# Fitting a two-helix minibinder to FlgN

A histidine sat at one end of the binding site on FlgN, where side chains from both helices of a 69-residue minibinder converged on it. From there, the site ran along the target's helices, a mix of hydrophobic and charged surface. This FlgN came from Eubacteriales, and the sequence may represent just one domain. Every structure and binding effect described here was predicted by computation, and none was measured.

The target sequence: MDNQNGTTDLLEEFAASIEQLAHTIEGIARLEEEKAETASLGYHDRMDGILKREQVYILKLRGLEQKRLRLAEAMGWKGLTFRQILSQSTPEQAGRLSPLFTGLDSQIKHLREVKDTAERMIQVRLREFNMILSNTTGGGCDENGVPVKGPSSFFHDRYV

The starting binder: DEDEDEDEDDARFRRFLERALAEYRRAEAAYERERELDGDDDDDITLLFRFIARLQGGLKKLLAEFRAR

This is the structural model for those sequences.
């Protein structure tokens, strides 16, 4: 019979959801880095595995976000930003949530940086690939007239 | 002539990279548009979720098309 613990229990469930979101977003950032590297290297078979693992994180993130929104509504914070929640929080609530919101915001910023880096990694790899193709396919043969059989294509180099 | 198979593999890989970059840019453009349109009303978590889901969906389709060929 813990009706008096209801608000404190809701606050702790909300806080836990913020921590779990931060950890899930950190995991997604690591997968995004792995995904970009795998794509840039042409490891197509590994890409399926990465996308399947990412789907698990996406479902988890969706569930955690829905839980966060439901708990925020139960606390009277429906539709509020983190800053608005802190401005309407008691000092005890703000002391509990402020470092968690900061940690979550840090992970969100990190994921945004990772996605920007991932795009750049693919762009750089494409530029390098175009330069190698221009130099390699220009003559088509080595100096002895033998067809170029040097390092395999980008795909072959990436399967081991 | 057998070297043509390696040139086609390299060309397909270059096309894959071009298409993958386009998927990243398309997802980024949607993210930025949504951020500017509803930035104060939506948490960054929701926008990032949509970005990740869009990118994953686009890359899944690209990979399926790449393997069917």

A script chose the mutations, all of them in the binder. Each candidate was built on and compared with the baseline, the best design up to that point.

1. Asp10Glu left the ranking about where it was. In the binder's first helix, Asp10 had rested against target Phe129 and Leu133, while the longer glutamate kept only Phe129. Neither acid is a natural partner for these hydrophobic residues, which may explain why the swap mattered little. The starting design remained the baseline.

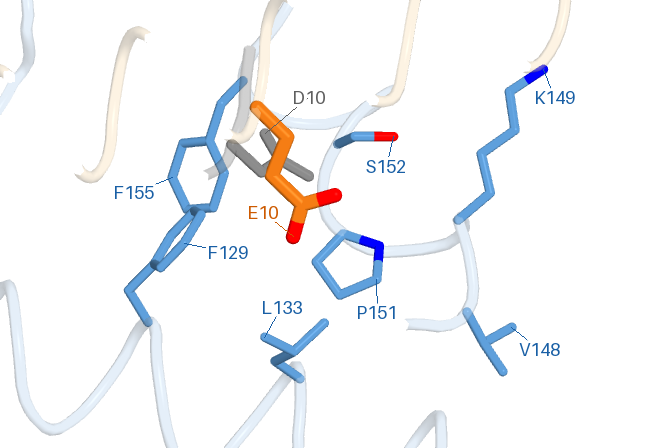
Asp10Glu near target Phe129 and Leu133, with the old side chain in gray, the new one in orange and target residues in blue. Only one of the repeated predictions is pictured each time, with dashes for its possible hydrogen bonds; only those that persist from model to model count as bonds in the text.

2. Asp3Ser made no appreciable difference to predicted binding. Neither residue held a lasting contact with FlgN from this spot near the binder's acidic N-terminus, so the lost charge had no apparent partner. The mutation was not kept.

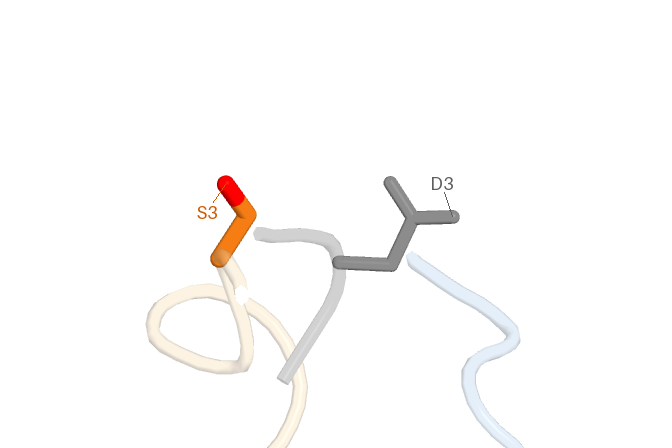
Asp3Ser, with the old binder overlaid on the new pose and no target residue near enough to draw.

3. With Leu55Phe, the candidate ranked level with the baseline. Leu55, in the second helix, had only grazed target Glu32 and Lys35, whereas the ring settled against Lys35. Binder Tyr24 meanwhile gained a hydrogen bond to the backbone of target Lys115 but left Ile122. Gains and losses may have cancelled, and leucine stayed.

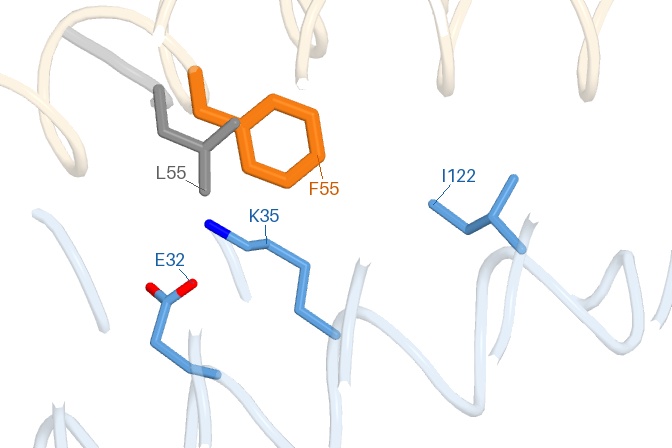
Leu55Phe beside target Glu32, Lys35 and Ile122.

4. Phe16Ala was predicted to weaken binding sharply. The first-helix ring had lain against target Ala39 and His44, the histidine where both binder helices met. With alanine, the binder could not be placed reliably. A methyl group probably left too much of that space empty, and the mutation was dropped.

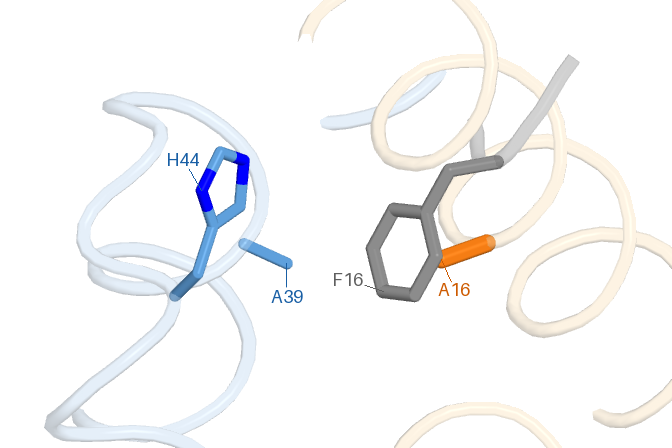
Phe16Ala with target Ala39 and His44.

5. Arg67Thr left the modelled interaction essentially unchanged. Near the end of the second helix, Arg67 had made a salt bridge with target Asp48 and a hydrogen bond to the His44 backbone. Threonine made no lasting contact, so those bonds seemed dispensable, perhaps because water competes well at an interface's rim. The baseline stood.

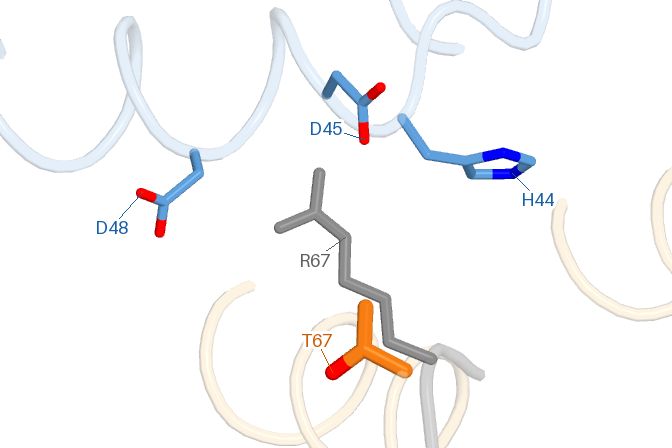
Arg67Thr near target His44, Asp45 and Asp48.

6. Phe66Tyr together with Arg67Glu ranked far lower. Phe66 had leaned on target His44, next to the salt bridge from Arg67 to target Asp48, and the candidate had no dependable binding position. The added hydroxyl might have fitted poorly, or the glutamate might have repelled Asp48. This pair could not distinguish those explanations, and both mutations were discarded.

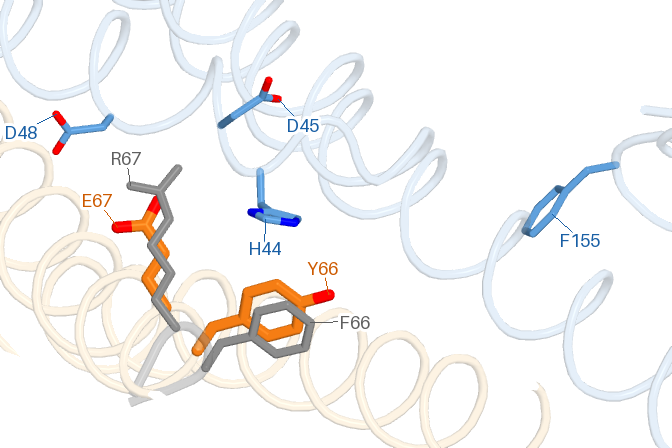
Phe66Tyr and Arg67Glu near target His44, Asp45, Asp48 and Phe155.

7. Phe16Ser made the modelled interaction much weaker. As with alanine, the ring that had covered target Ala39 and His44 was gone, and the binder's placement became uncertain. Small nonpolar and small polar replacements had fared alike, suggesting a need for bulk. Phe16 stayed.

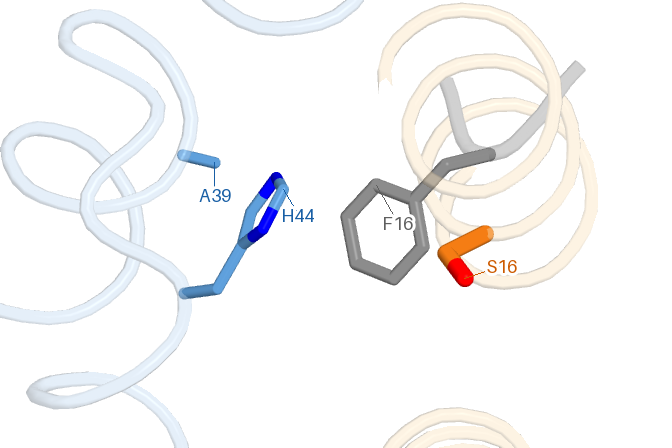
Phe16Ser with target Ala39 and His44.

8. Ala53Leu was predicted to bind more tightly. Ala53, in the second helix, had scarcely reached target Ile58, but leucine nestled against it. Burying more of that hydrophobic side chain was the likely benefit, even though binder Leu21 lost contact with target Glu119. This candidate became the baseline.

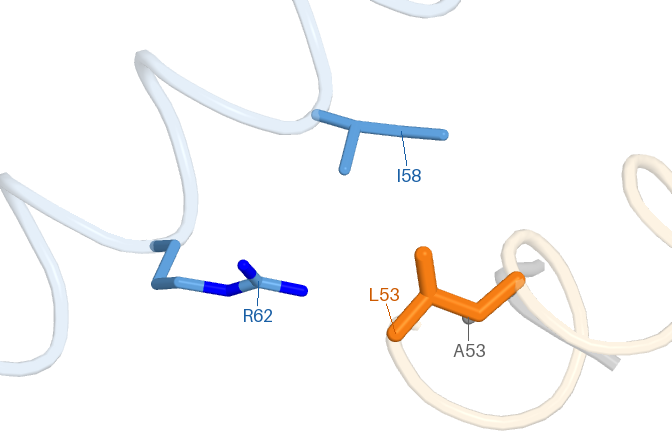
Ala53Leu beside target Ile58 and Arg62.

9. Combining Phe13Ala and Leu48His weakened predicted binding greatly. In the first helix, Phe13 had touched target Leu41, Gly42, Phe129 and Phe155, and alanine retained only Phe129. In the second, Leu48 had sat among target Ile108, Leu111, Arg112 and Lys115, and the more polar histidine lost Leu111 and Lys115. Both mutations thinned the packing, so neither could be singled out, and neither was kept.

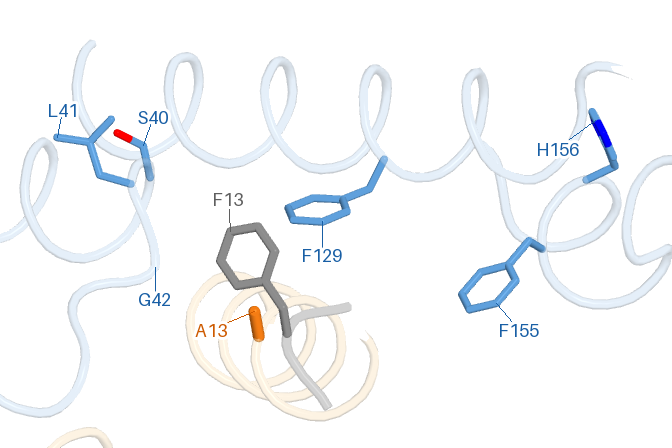
Phe13Ala among target Ser40, Leu41, Gly42, Phe129 and Phe155.

10. Leu17Phe with Tyr24Ile fell far down the ranking. Along the first helix, Leu17 had met target Ser40, Arg125 and Leu126, while Tyr24 had covered Ala118, Glu119 and Ile122. No trustworthy arrangement of the complex emerged. Crowding at position 17 and loss of a broad ring at 24 were both plausible causes, and the baseline was retained.

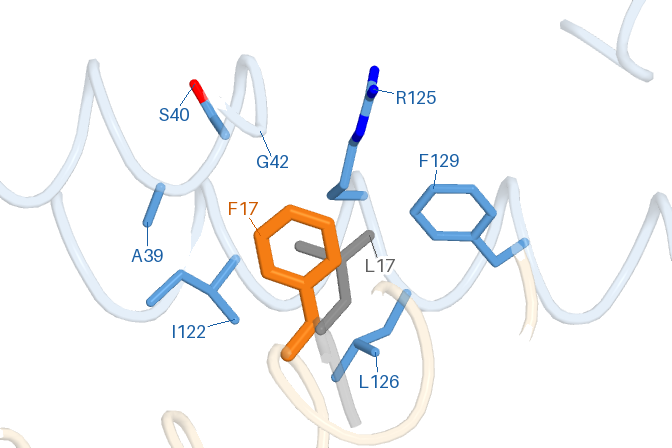
Leu17Phe surrounded by target Ala39, Ser40, Ile122, Arg125, Leu126 and Phe129.

11. The candidate carrying Ile45Ala and Leu55Phe was predicted to bind more weakly. At the start of the second helix, Ile45 had reached target Glu65, Leu104 and Ile108, but alanine touched only Ile108. Phe55 again lay against target Lys35. Because Leu55Phe alone had been neutral, albeit on the earlier baseline, losing the isoleucine's bulk was the likelier cause. Both were set aside.

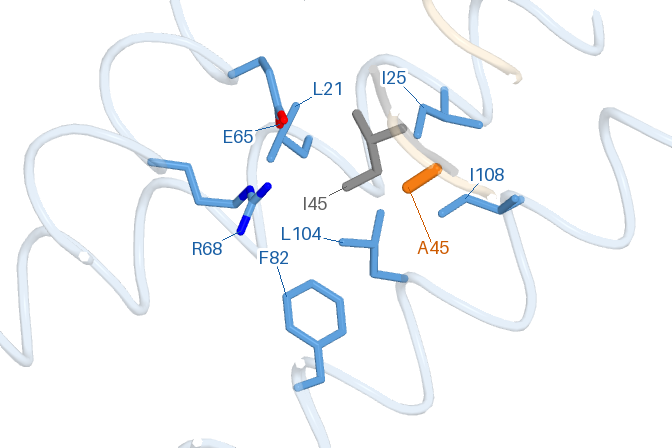
Ile45Ala near target Glu65, Phe82, Leu104 and Ile108.

12. Asp40Ala plus Leu55Tyr ranked lower. Position 40, in the binder's connecting loop, had no stable target contact with either residue. Tyr55 merely brushed target Glu32, Lys35 and Ile122, while binder Tyr24 shifted from target Ala118 and Ile122 toward Lys115, and binder Leu59 left target Lys35. The tyrosine may have disturbed its neighbours, but a loop effect could not be excluded. Neither mutation was adopted.

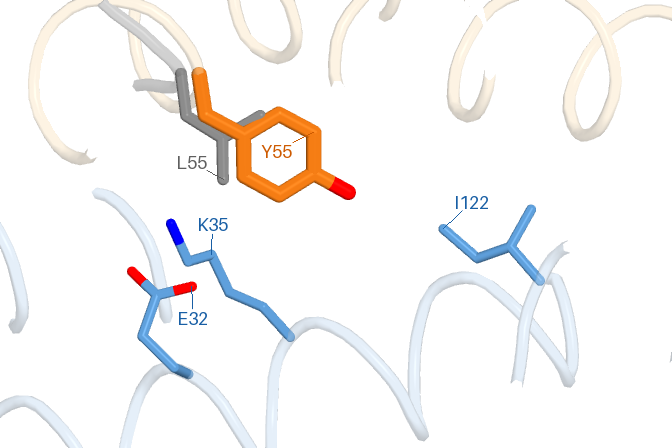
Leu55Tyr with target Glu32, Lys35 and Ile122.

13. The modelled interaction got weaker with Lys60Gln. In the second helix, Lys60 had skimmed target Leu51 and Gln55, and glutamine skimmed only Leu51. Such faint contacts did not explain the result, though the lost positive charge might have mattered. Lysine was kept.

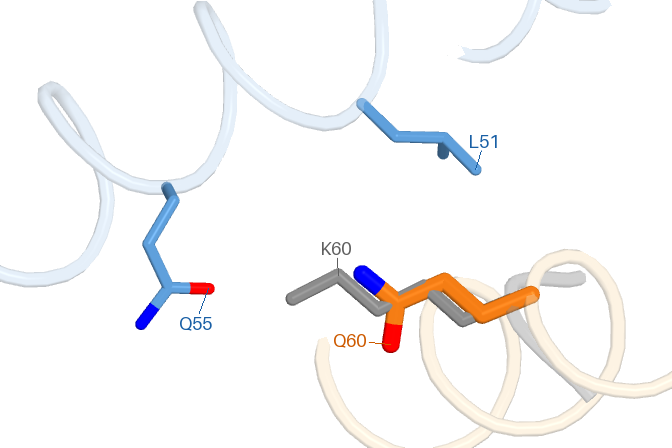
Lys60Gln next to target Leu51 and Gln55.

14. Glu6Leu and Arg67Glu together ranked about the same as the baseline. Position 6, early in the first helix, stayed clear of FlgN. Glu67 gave up the salt bridge to target Asp48 and only brushed His44, which also lost contact with binder Phe16. In the loop, binder Asp42 gained contacts with target Phe82 and Arg83. Tolerance of Glu67 here cast suspicion on Phe66Tyr in candidate 6, although the backgrounds differed. The baseline did not change.

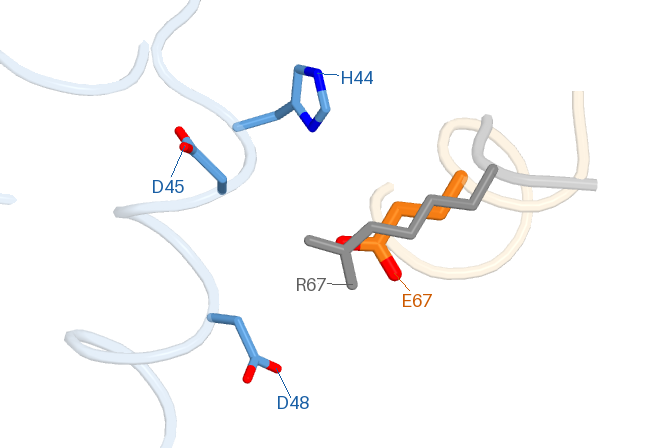
Arg67Glu near target His44, Asp45 and Asp48.

15. Phe13Tyr with Ala20Met was predicted to strengthen binding. Tyr13 kept the ring's contacts with target Gly42 and Phe129, gave up Leu41 and Phe155, and added hydrogen bonds to Arg125 and the backbone of Ala39 and Ser40. Further along the first helix, Ala20 had made no lasting contact, whereas methionine reached target Lys35, Ala39, Met47 and Ile122. Binder Leu17 also gained packing, while binder Phe16 left target Ala39. A well-partnered hydroxyl and a flexible side chain filling a gap could each have helped, but neither was tested alone. Both entered the baseline.

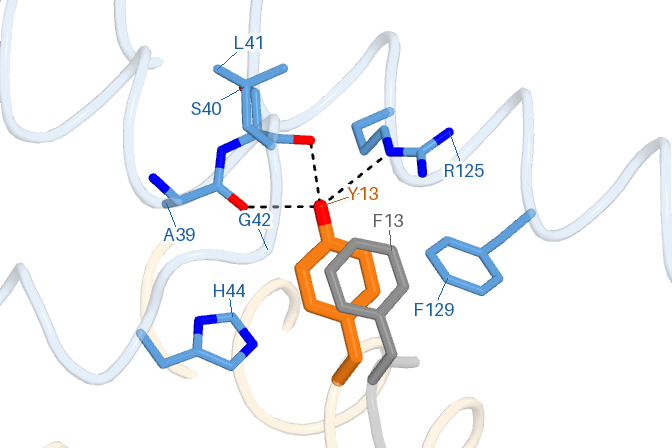
Phe13Tyr among target Ala39, Ser40, Gly42, Arg125 and Phe129.

16. Asp1Ser and Thr46Val had little net effect on predicted binding. The N-terminal residue stayed away from FlgN. In the second helix, valine lacked the hydroxyl for Thr46's hydrogen bond to target Glu65, and only grazed Glu65 and Arg68. Binder Phe49 and Leu53 left target Ile58, but new contacts from binder Asp43, Asp44 and Ile45 may have compensated. The pair was not carried forward.

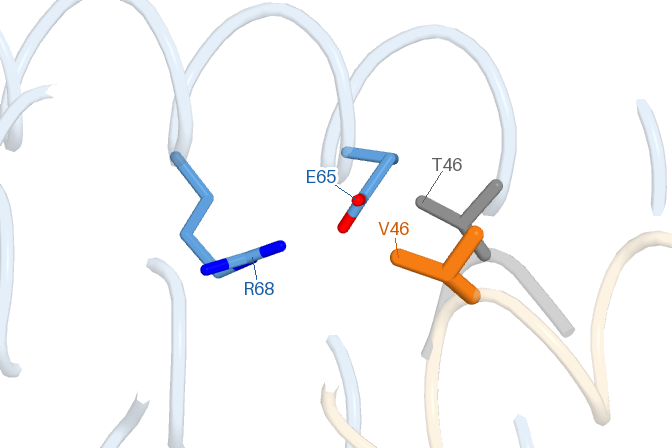
Thr46Val beside target Glu65 and Arg68.

17. Glu6Leu paired with Glu18Gln ranked no higher or lower to speak of. Leu6 came just within reach of target Leu133, which Glu6 had not. Gln18 rested on target Leu126 as the glutamate had, suggesting that this first-helix contact did not need a charge. Binder Leu53 again slipped off target Ile58 without evident cost, a reason for caution about crediting that contact alone in candidate 8. The baseline held.

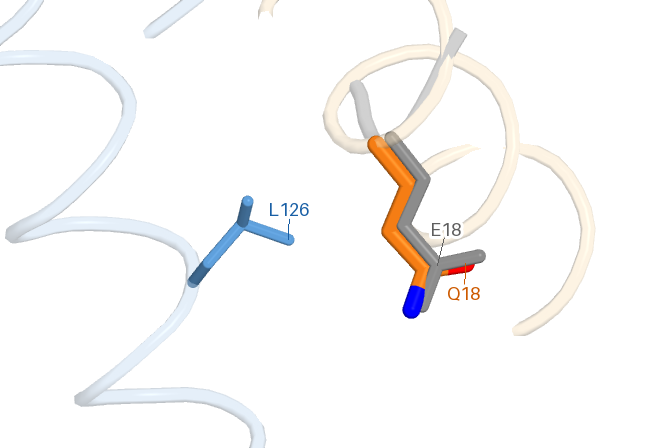
Glu18Gln with target Leu126.

The best design overall was candidate 15, carrying Phe13Tyr, Ala20Met and Ala53Leu. It ranked far higher than the starting binder, and its interface was predicted with confidence.

The final sequence: DEDEDEDEDDARYRRFLERMLAEYRRAEAAYERERELDGDDDDDITLLFRFILRLQGGLKKLLAEFRAR

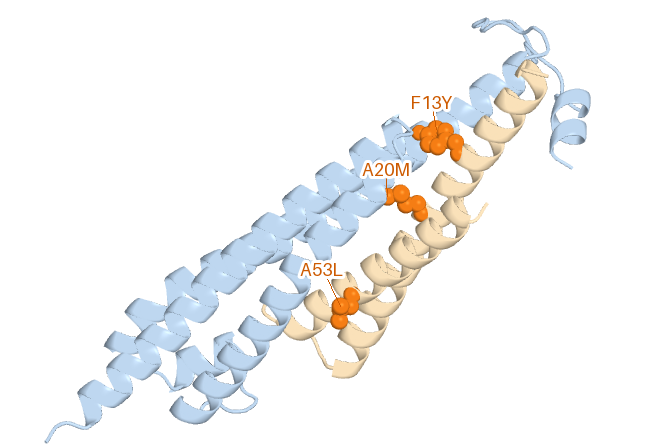
The final complex, with FlgN in pale blue, the binder in pale orange and the side chains that differ from the start as orange spheres.

On the binder's first helix, the predictions favored a large ring at position 16, beside target His44. They also favored Tyr13, hydrogen bonding to target Arg125 and the Ala39–Ser40 backbone, together with Met20, reaching target Met47 and Ile122. On the second helix, they favored leucine over alanine at 53, near target Ile58, and probably a bulky aliphatic residue at 45, against target Leu104 and Ile108. Lysine was preferred to glutamine at 60, for unclear reasons.

Binder Leu17, Tyr24, Leu48 and Phe66 looked worth preserving too, though each was changed only as part of a pair. The N-terminal acids tested and the polar bonds of binder Thr46 and Arg67 appeared negotiable, and a larger ring at 55 brought no predicted gain. Above all, the predictions favored keeping the interface filled with hydrophobic and aromatic side chains, and avoiding small replacements for the large ones already in contact with FlgN.